# Swapping residues in an antibody Fv against a bacterial maturase

The target was a bacterial maturase, possibly a single domain of it: MKRRTSRQKYRASLANFRVWSKENRNLPLRLLFGKLNSKLHGYYNYYGLRFNSKSLWDFLYQVERILFKWINSRSQKKSYNWKGFKQLLEEFKVPRPRIAANF

The starting design was an antibody Fv, made of VH and VL: VH: QVQLVQSGGGVVQPRRSLRLSCAASGFTFSDYDMHWVRQAPGKGLEWVAVIFYNGSEKYYADSVKGRFTVSRDNSKNTLYLQMNSLRAEDTSVYYCAREGDYDDDSDTYINGLDTWGQGTLVTVSS VL: QPVLTQPPSASGSPGQRVTISCSGSSSNIGGYMVNWYQQLPGTAPKLLIYSDDERLSGVPDRFSGSKSGTSASLAISGLQSEDEAVYYCAARDDDMPPSFVFGGGTKLTVL

Predicted structure:
Amino acid sequence: MKRRTSRQKYRASLANFRVWSKENRNLPLRLLFGKLNSKLHGYYNYYGLRFNSKSLWDFLYQVERILFKWINSRSQKKSYNWKGFKQLLEEFKVPRPRIAANF
Amino acid sequence: QVQLVQSGGGVVQPRRSLRLSCAASGFTFSDYDMHWVRQAPGKGLEWVAVIFYNGSEKYYADSVKGRFTVSRDNSKNTLYLQMNSLRAEDTSVYYCAREGDYDDDSDTYINGLDTWGQGTLVTVSS
Amino acid sequence: QPVLTQPPSASGSPGQRVTISCSGSSSNIGGYMVNWYQQLPGTAPKLLIYSDDERLSGVPDRFSGSKSGTSASLAISGLQSEDEAVYYCAARDDDMPPSFVFGGGTKLTVL
């Protein structure tokens, strides 16, 4: 077992998500977003115990950007503009960082 | 060798138009979001616009909304900025810049403007 | 008025360490990673540091970045005359995440 810095975790998480998105872009959308939501909850829970210096909103933005590109690279399937993609995120209740809404 | 080469600047009267070009080479242009950033003489950097890799989304600073249009032609590896209704306060050096993406060498996403053009001076004077 | 606040100037002698601060808010630095750009006299800006503390390839290790809360810092150790430049911080903002907001820039003079 090895300990990773928050930079190493961020870097590894995005690299893994890129590969996953490429390989899974053709999943039915409900299953795709179910798995995305699980990954995001896991990331937020790991870093959500720290102060907001972990840039959780930046991670969410990069995840959204990565998935947007791979979904729109699908042959013979619907392409989305950013507005339509954001509507998918709302429809499937993609989790947002709690810390950014800090009370 | 990643490179952005700019053209199209000059001196222009207020309320006139000008089109800037930014030619890309050394990378797959259609994979990258592209930005325009300007710098008034003796001042700091001001973000102007972004266009997504596929041209699907465009965002603008409030100072240029409705007057400037960013566009790209992925078949020509070229980024454009159409500047209409020019004002004296638009006088600046205009830079095109590439936003980083996945980098194989570092095995991560470079989430900043990792390549810049040389800059093009636009002077708006009567 | 730049969204991020930097001191307008900084100075140091060769071999010294200097730091340049960058102050923002929860809507930008607090939730988004910070980038640093170097602009040498008469040239385009160059990306120096991304993701708060990652050096771009070819950037000497005497440049380092850090972030705490809504503030970020660029440190330059072993100061050299070639480091004389204007340094800008930048981050995304909740208002328009595809964009960047910049600091006003810090002119570093090497004495």
């Amino acid at each position: 077992m090895k300990r990773r810095t928050s930079r190493q975790k961020y870097r590894a998480s995005l690299a893994n998500f890129r590969v996953w998105s490429k390989e899974n872009r053709n999943l039915p959308l409900r299953l795709l977003f179910g798995k995305l939501n699980s990954k995001l909850h896991g990331y937020y829970n790991y870093y959500g115990l720290r102060f907001n210096s972990k840039s959780l909103w930046d991670f969410l933005y990069q995840v959204e950007r990565i998935l947007f590109k791979w979904i729109n690279s699908r042959s013979q399937k619907k392409s989305y503009n950013w507005k339509g993609f954001k509507q998918l995120l709302e429809e499937f209740k993609v989790p947002r960082p709690r810390i950014a809404a800090n009370f | 060798q990643v490179q952005l080469v700019q053209s199209g600047g000059g001196v222009v009267q207020p309320r006139r138009s000008l089109r800037l070009s930014c030619a890309a080479s050394g990378f797959t242009f259609s994979d990258y979001d592209m930005h325009w950033v300007r710098q008034a003489p003796g001042k700091g950097l001001e973000w102007v616009a972004v266009i997504f890799y596929n041209g699907s989304e465009k965002y603008y600073a409030d100072s240029v909304k409705g007057r400037f249009t960013v566009s790209r032609d992925n078949s020509k590896n070229t980024l454009y900025l159409q500047m209409n209704s020019l004002r004296a306060e638009d006088t600046s050096v205009y830079y095109c810049a590439r936003e980083g993406d996945y980098d194989d060498d570092s095995d991560t996403y470079i989430n900043g403007l990792d390549t810049w053009g040389q800059g093009t001076l636009v002077t708006v004077s009567s | 008025q730049p969204v991020l606040t930097q001191p307008p100037s900084a100075s140091g002698s060769p071999g010294q360490r200097v730091t340049i601060s960058c102050s923002g808010s929860s809507s930008n630095i607090g939730g988004y990673m910070v980038n640093w750009y170097q602009q040498l006299p008469g040239t385009a800006p160059k990306l120096l540091i991304y993701s708060d503390d990652e050096r771009l390839s070819g950037v000497p290790d005497r440049f380092s970045g850090s972030k705490s809360g809504t503030s970020a810092s660029l440190a330059i150790s072993g100061l050299q005359s070639e480091d004389e430049a204007v340094y800008y911080c930048a981050a995304r903002d909740d208002d328009m995440p595809p964009s960047f907001v910049f600091g006003g820039g810090t002119k570093l003079t090497v004495l």

All structures and outcomes here were predicted by computation, and none was tested experimentally. Numbering is sequential along each chain, with no antibody scheme. Binder residues are marked VH or VL, and unmarked residues belong to the target.

The starting design sat across a largely helical surface rich in positive charge. VH D33 and VH E99 formed salt bridges with R65, VH D101 with K69, and VL E54 with R7. In CDR-H2, VH F52 and VH Y53 together covered F68, K69 and W82, while in CDR-H3, VH Y102 and VH Y109 leaned on R18. CDR-L1 lay along W57 and D58, and CDR-L3 rested against Y61. Each mutant was made from, and compared with, the best design so far, called the working design.

1. The swap VH Y102R replaced a CDR-H3 tyrosine that lay against R18. With it in the binder, predicted affinity fell. The mutant could not be placed reliably on the target, so its contacts were unknown. An aromatic ring can stack on an arginine, whereas a second arginine brings like charge, which probably suited this basic surface less well.

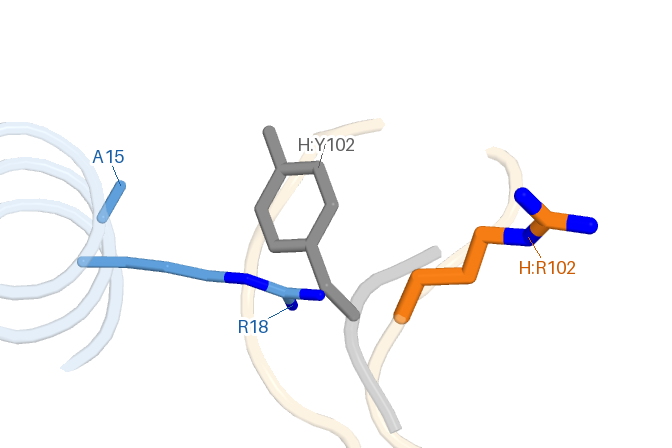
VH Y102R beside A15 and R18, with the old side chain gray, the new one orange and target residues blue. Each close-up shows one of several predicted models, with close polar atoms joined by dashes; the description keeps to bonds found in a majority of the models.

2. VH S106R and VH N111D changed two CDR-H3 residues, a serine that grazed R11 and an asparagine hydrogen-bonded to D58. With both swaps made, binding was predicted to be far poorer, and no dependable arrangement of the complex emerged. Each swap put a charge near a target residue of the same sign, so repulsion was plausible at either site.

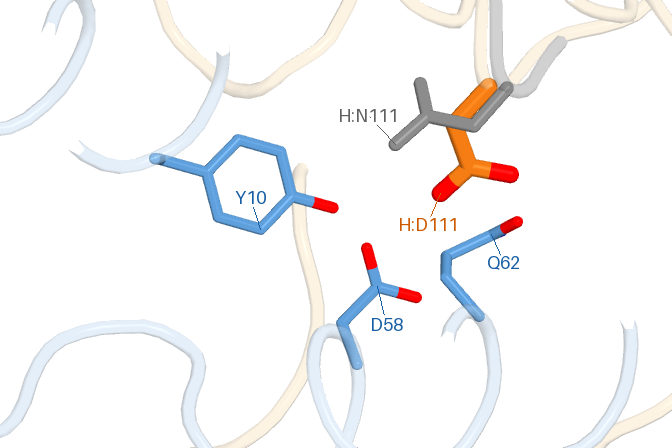
VH N111D with target residues Y10, D58 and Q62.

3. VH E57L came with VH T108E. The CDR-H2 glutamate had rested on W82 and hydrogen-bonded to its backbone, and the CDR-H3 threonine had touched R11. Against the working design, the pair was modelled as much weaker, with an uncertain position on the target. A leucine side chain cannot accept that hydrogen bond, which may have mattered, but neither swap was tried alone.

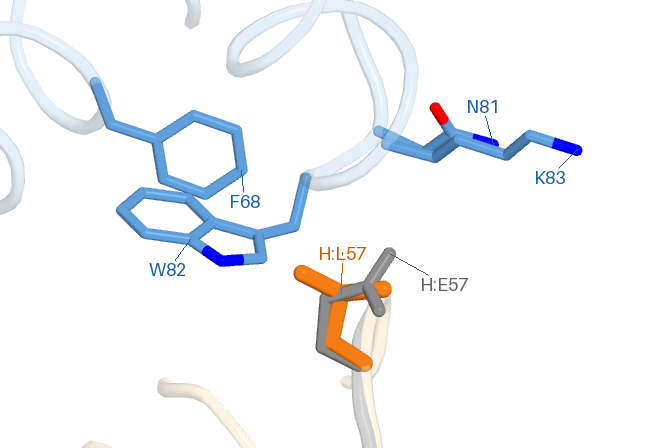
VH E57L, overlaid on the working design's pose, near F68, N81 and W82.

4. VH D101N neutralized the CDR-H3 partner of K69, and VL Y32D replaced a CDR-L1 ring lying on W57 and D58. The computed interface was plausibly far less stable, and its contacts could not be read with confidence. Losing the salt bridge, losing the ring or placing an acid beside D58 could each have contributed.

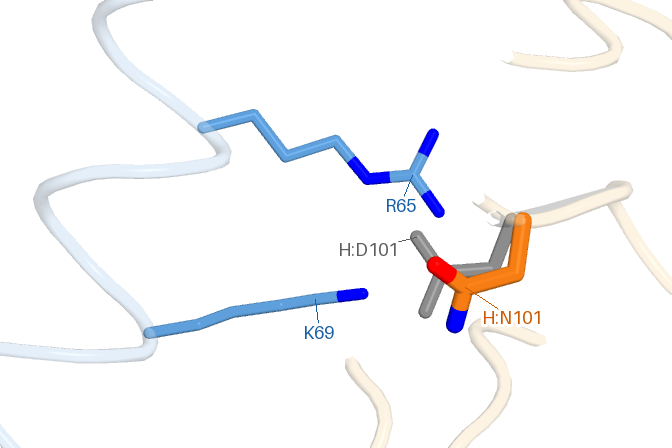
VH D101N, overlaid on the working design's pose, with R65 and K69.

5. VH N111D and VL Y32Q altered the asparagine bonded to D58 and the tyrosine covering W57 and D58. When these went in, predicted affinity dropped sharply, and the binding geometry was unresolved. Both positions had now appeared in two poor mutants, hinting that the surroundings of D58 were sensitive, although a second swap always clouded the comparison.

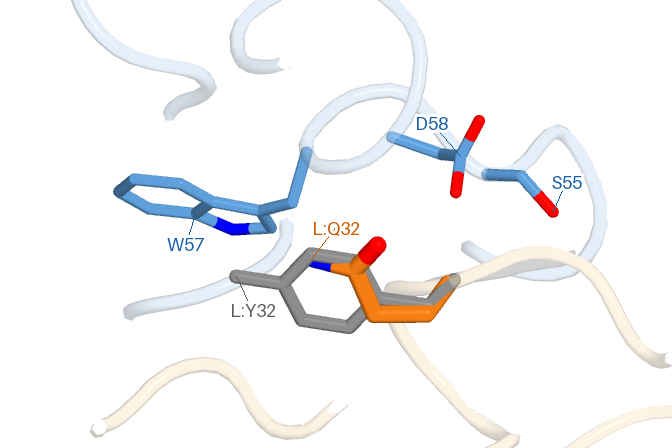
VL Y32Q, overlaid on the working design's pose, with S55, W57 and D58.

6. VH Y102L put leucine in place of the ring against R18. Binding was expected to be far poorer, and the mutant had no trustworthy placement. Because leucine is uncharged, repulsion could not be the whole story at this position. The feature that both leucine and arginine lacked, the flat phenolic ring, was probably useful in itself.

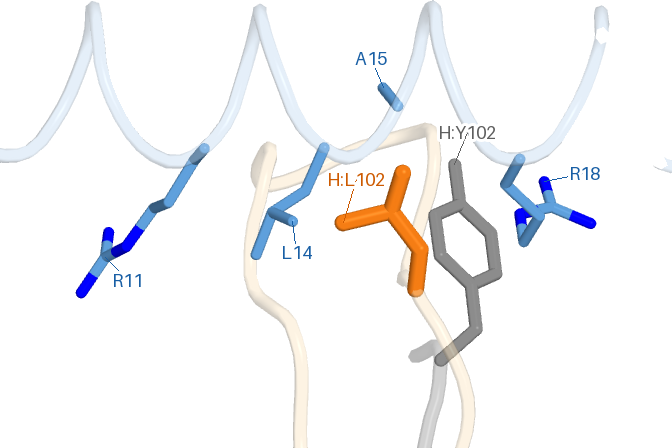
VH Y102L among R11, L14, A15 and R18.

7. VH N54Y and VH E57I both lay in CDR-H2, where the asparagine brushed N72 and the glutamate held the backbone of W82. Relative to the working design, this mutant was predicted to be much weaker. Its contacts remained undetermined. Isoleucine, like leucine earlier, gave up a hydrogen-bond acceptor, though the bulky new tyrosine might also have been responsible.

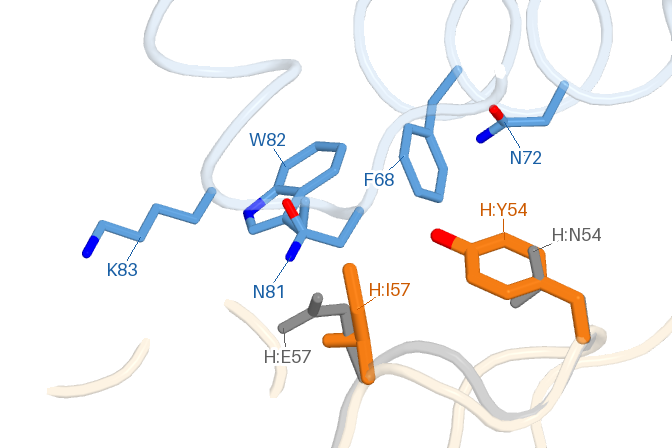
VH E57I and VH N54Y, overlaid on the working design's pose, near F68, N72 and W82.

8. VH Y109W enlarged a CDR-H3 ring nestled among L14, R18 and I66, and VL G31D replaced a CDR-L1 glycine that made backbone-to-backbone hydrogen bonds with W57 and D58. The modelled interface looked far less stable, with no well-defined fit. Tryptophan may have been too large, or aspartate may have disturbed the close backbone approach to the acidic D58.

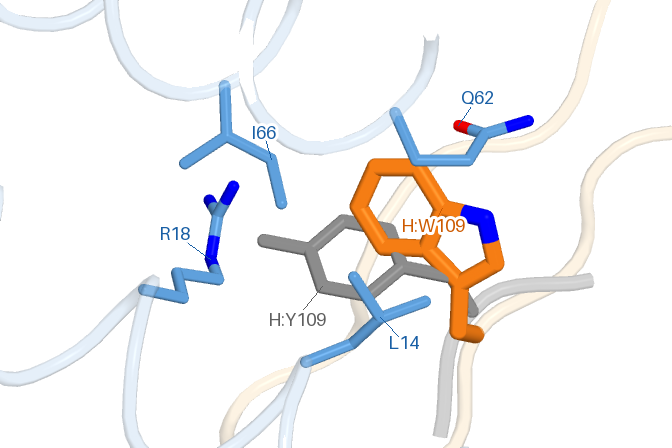
VH Y109W with L14, R18, Q62 and I66.

9. VH N54R lengthened the CDR-H2 residue that only skimmed N72. With arginine there, predicted affinity rose, and this mutant became the working design. The new side chain lay along N72 and hydrogen-bonded to the backbone of Y80. Its reach probably explained the gain: even on a basic target, arginine can help where it finds a backbone carbonyl.

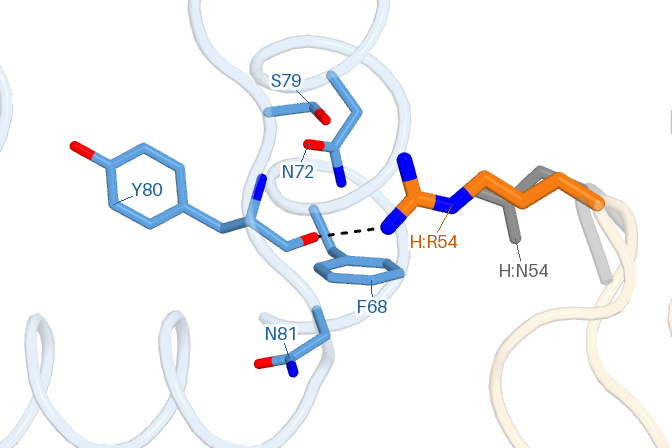
VH N54R with N72, S79, Y80 and N81.

10. VH Y109F removed just the hydroxyl from the tyrosine touching L14, R18 and I66. Binding was predicted to be poorer. The phenylalanine kept L14 and met Q62 but left R18 and I66. Contacts also shifted elsewhere, including new ones from VH Y102 to A15 and from VL S51 to R7, without making up the loss. The hydroxyl may have helped to seat the ring.

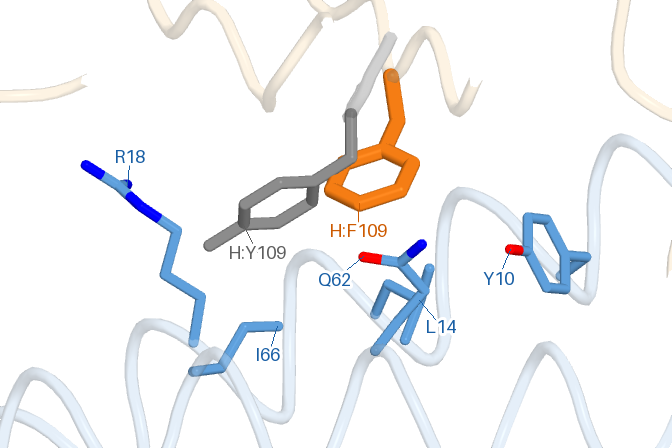
VH Y109F among Y10, L14, R18, Q62 and I66.

11. VH Y102R again replaced the ring on R18, now in a binder carrying VH R54. Compared with the working design, computed binding was much weaker, and the complex took no reliable shape. The added CDR-H2 contacts apparently could not compensate for losing this tyrosine.

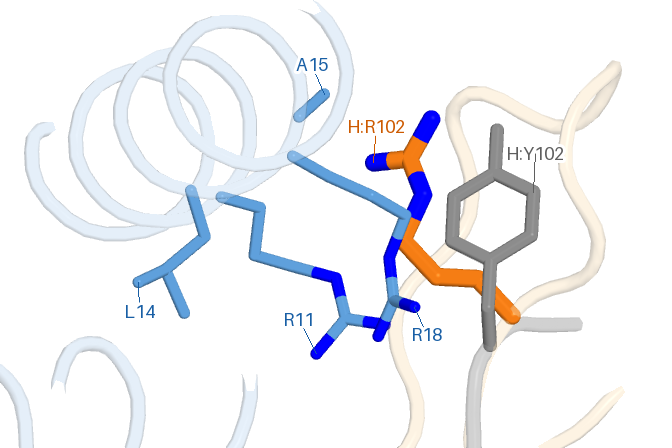
VH Y102R with R11, L14, A15 and R18.

12. VL E54D shortened a CDR-L2 acid that lay against R7 and by now formed salt bridges with both R7 and R11. Alongside it, VL D94W replaced a CDR-L3 residue with no lasting target contact. The predicted interface was plausibly more stable, and both swaps entered the working design. VL D54 kept both bridges while resting less on R7, and VL W94 reached W57 and I99, although VH F52 slipped off F68. The new hydrophobic contact was an appealing explanation, but the two swaps were never separated.

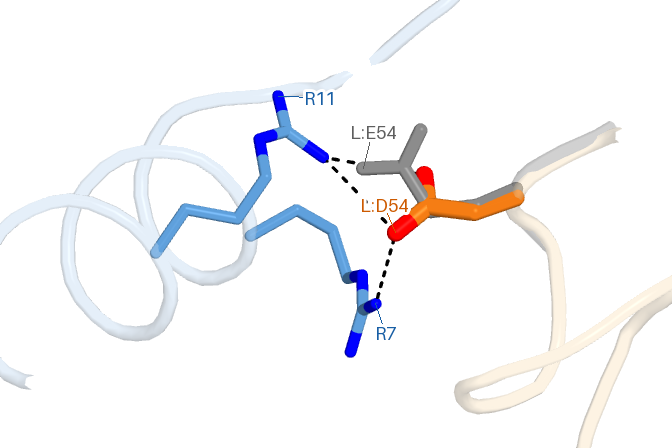
VL E54D with R7 and R11.

13. VH D33E lengthened the CDR-H1 acid paired with R65, and VL R92L replaced a CDR-L3 arginine lying against Y61. Once these were introduced, predicted affinity fell steeply, and the binder could not be positioned with any certainty. Salt bridges depend on distance as well as charge, so glutamate may have fitted badly, or leucine may have served Y61 less well.

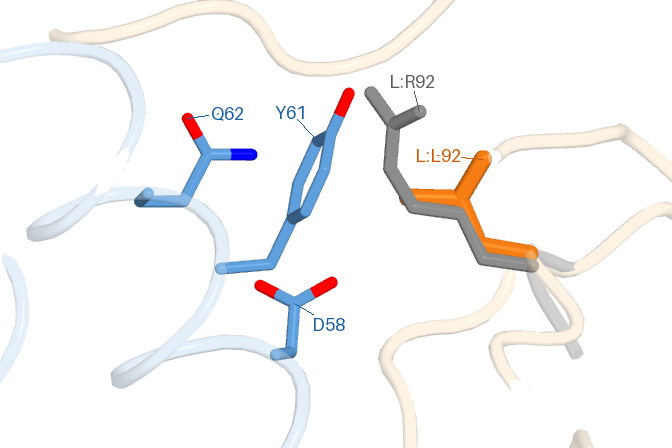
VL R92L, overlaid on the working design's pose, with D58, Y61 and Q62.

14. VH Y102R and VH Y109F changed both tyrosines touching R18, the second of which also met L14 and I66. Binding was expected to be far poorer, and no credible docking emerged. Each swap had been unfavorable alone, and together they probably stripped R18 of both its aromatic partners.

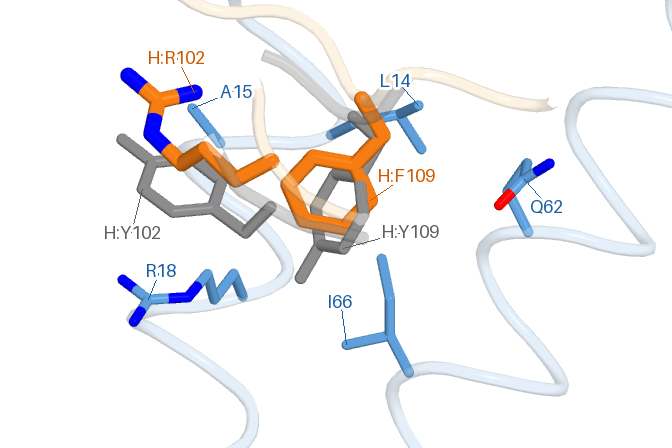
VH Y109F and VH Y102R, overlaid on the working design's pose, near L14, R18 and I66.

15. VH Y102R was made alone in the working design that now included VL D54 and VL W94, again replacing the ring against R18. Next to that design, it was modelled as much weaker. This time the contacts could be read: the arginine turned toward Q62 and R65, close to the latter's positive charge. VH Y109 gained a hydrogen bond to Q62, but VH D31 and VH D101 lost their bonds to K69, and VH T108 left R11. The tyrosine therefore seemed to support contacts well beyond its own.

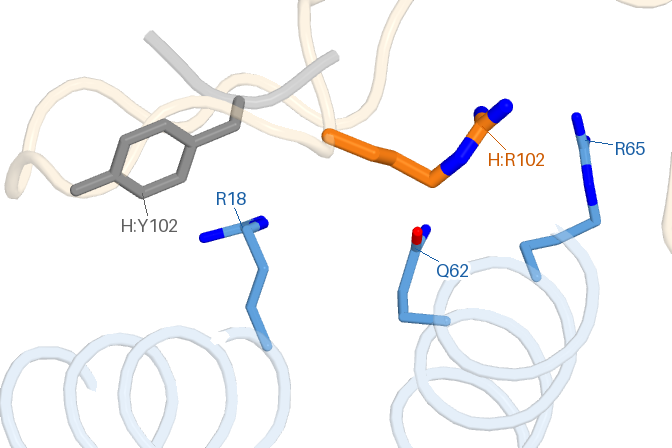
VH Y102R with R18, Q62 and R65.

16. VH D101L replaced the acid bridging to K69, and VL W94Y shrank the ring touching W57 and I99. The resulting interface was predicted to be far less stable. The leucine found no steady partner, and the tyrosine retained only I99. VH D31 also lost K69, VH T108 lost R11, and VH Y109 traded R18 for Q62. Both the missing salt bridge and the smaller ring were plausible causes.

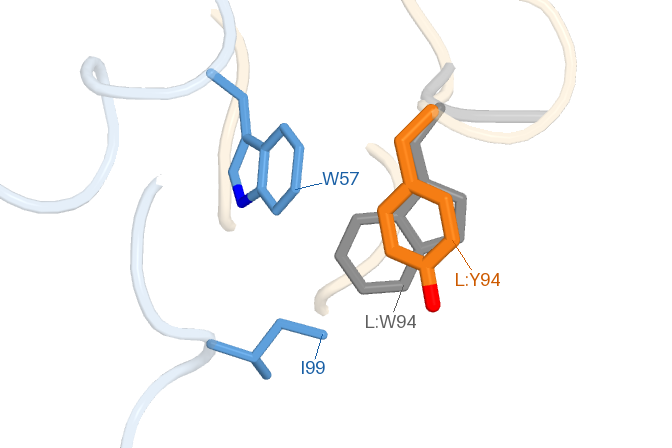
VL W94Y with W57 and I99.

17. VH Y102R was paired with VH T108N, changing the CDR-H3 residues that rested on R18 and R11, respectively. With both in place, computed affinity fell a long way. The arginine only grazed R18, and the asparagine made no persistent contact. Hydrogen bonds from VH R54 to Y80 and from VL K67 to S55 also disappeared, suggesting that the whole Fv sat differently.

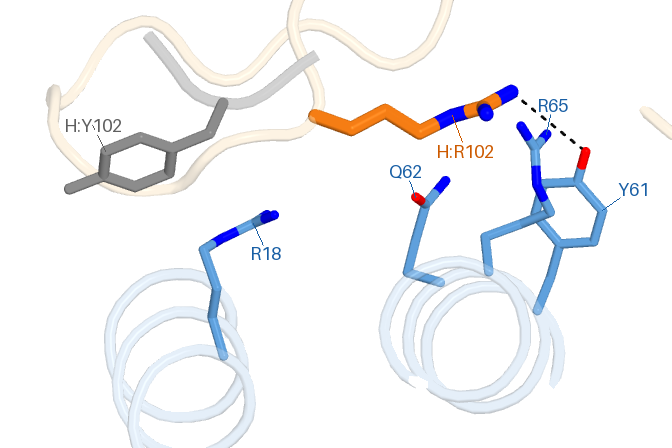
VH Y102R with R18, Y61, Q62 and R65.

18. VH E57D shortened the acid that touched N81 and W82 and bonded to the W82 backbone, while VL S99A changed a CDR-L3 serine with no regular target contact. Binding was predicted to be better, and both swaps were kept. The aspartate preserved the glutamate's contacts, and the alanine still had no steady partner, so the contacts did not explain the gain. A less flexible acid or a subtly altered loop might have helped.

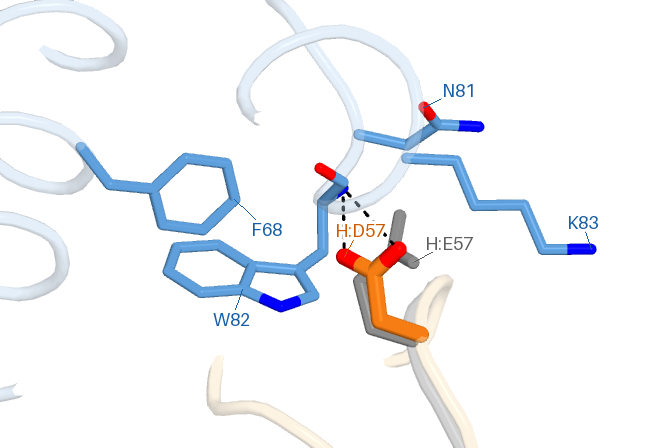
VH E57D with F68, N81, W82 and K83.

That mutant was the best design overall. It carried VH N54R, VH E57D, VL E54D, VL D94W and VL S99A, had a confidently modelled interface, and was predicted to bind far better than the start.

Its sequence was: VH: QVQLVQSGGGVVQPRRSLRLSCAASGFTFSDYDMHWVRQAPGKGLEWVAVIFYRGSDKYYADSVKGRFTVSRDNSKNTLYLQMNSLRAEDTSVYYCAREGDYDDDSDTYINGLDTWGQGTLVTVSS VL: QPVLTQPPSASGSPGQRVTISCSGSSSNIGGYMVNWYQQLPGTAPKLLIYSDDDRLSGVPDRFSGSKSGTSASLAISGLQSEDEAVYYCAARDWDMPPAFVFGGGTKLTVL

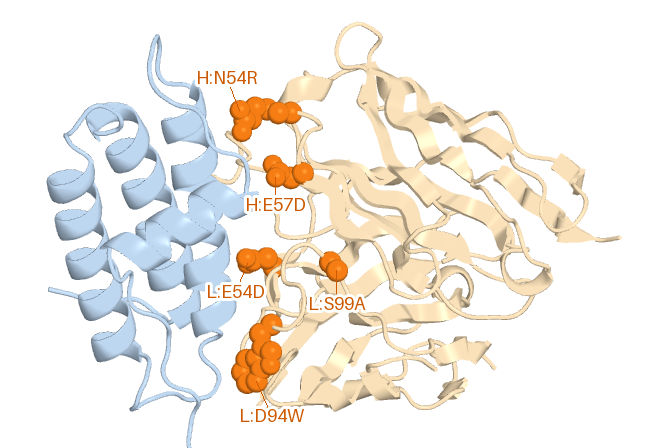
The whole final complex, with the target pale blue, the binder pale orange and side chains that differ from the start as orange spheres.

Taken together, the predictions favored a binder that met this target's basic residues with acids and tyrosines. Aspartates at VH 33, VH 101 and VL 54 paired with R65, K69 and the R7–R11 pair, respectively. The clearest evidence, from single swaps, supported tyrosine at VH 102 and VH 109 around R18, and arginine at VH 54 reaching the backbone of Y80.

Less directly, through paired swaps, the predictions favored a short hydrogen-bond acceptor at VH 57 for the W82 backbone and a large aromatic at VL 94 for W57 and I99. They also favored keeping VH N111, VL G31 and VL Y32 around D58, VH T108 against R11, and VL R92 against Y61.

The main thing they argued against was replacing either tyrosine beside R18, even with phenylalanine at VH 109. With less certainty, they also disfavored acids next to D58, aliphatic side chains at VH 57, and removing the charge that held K69.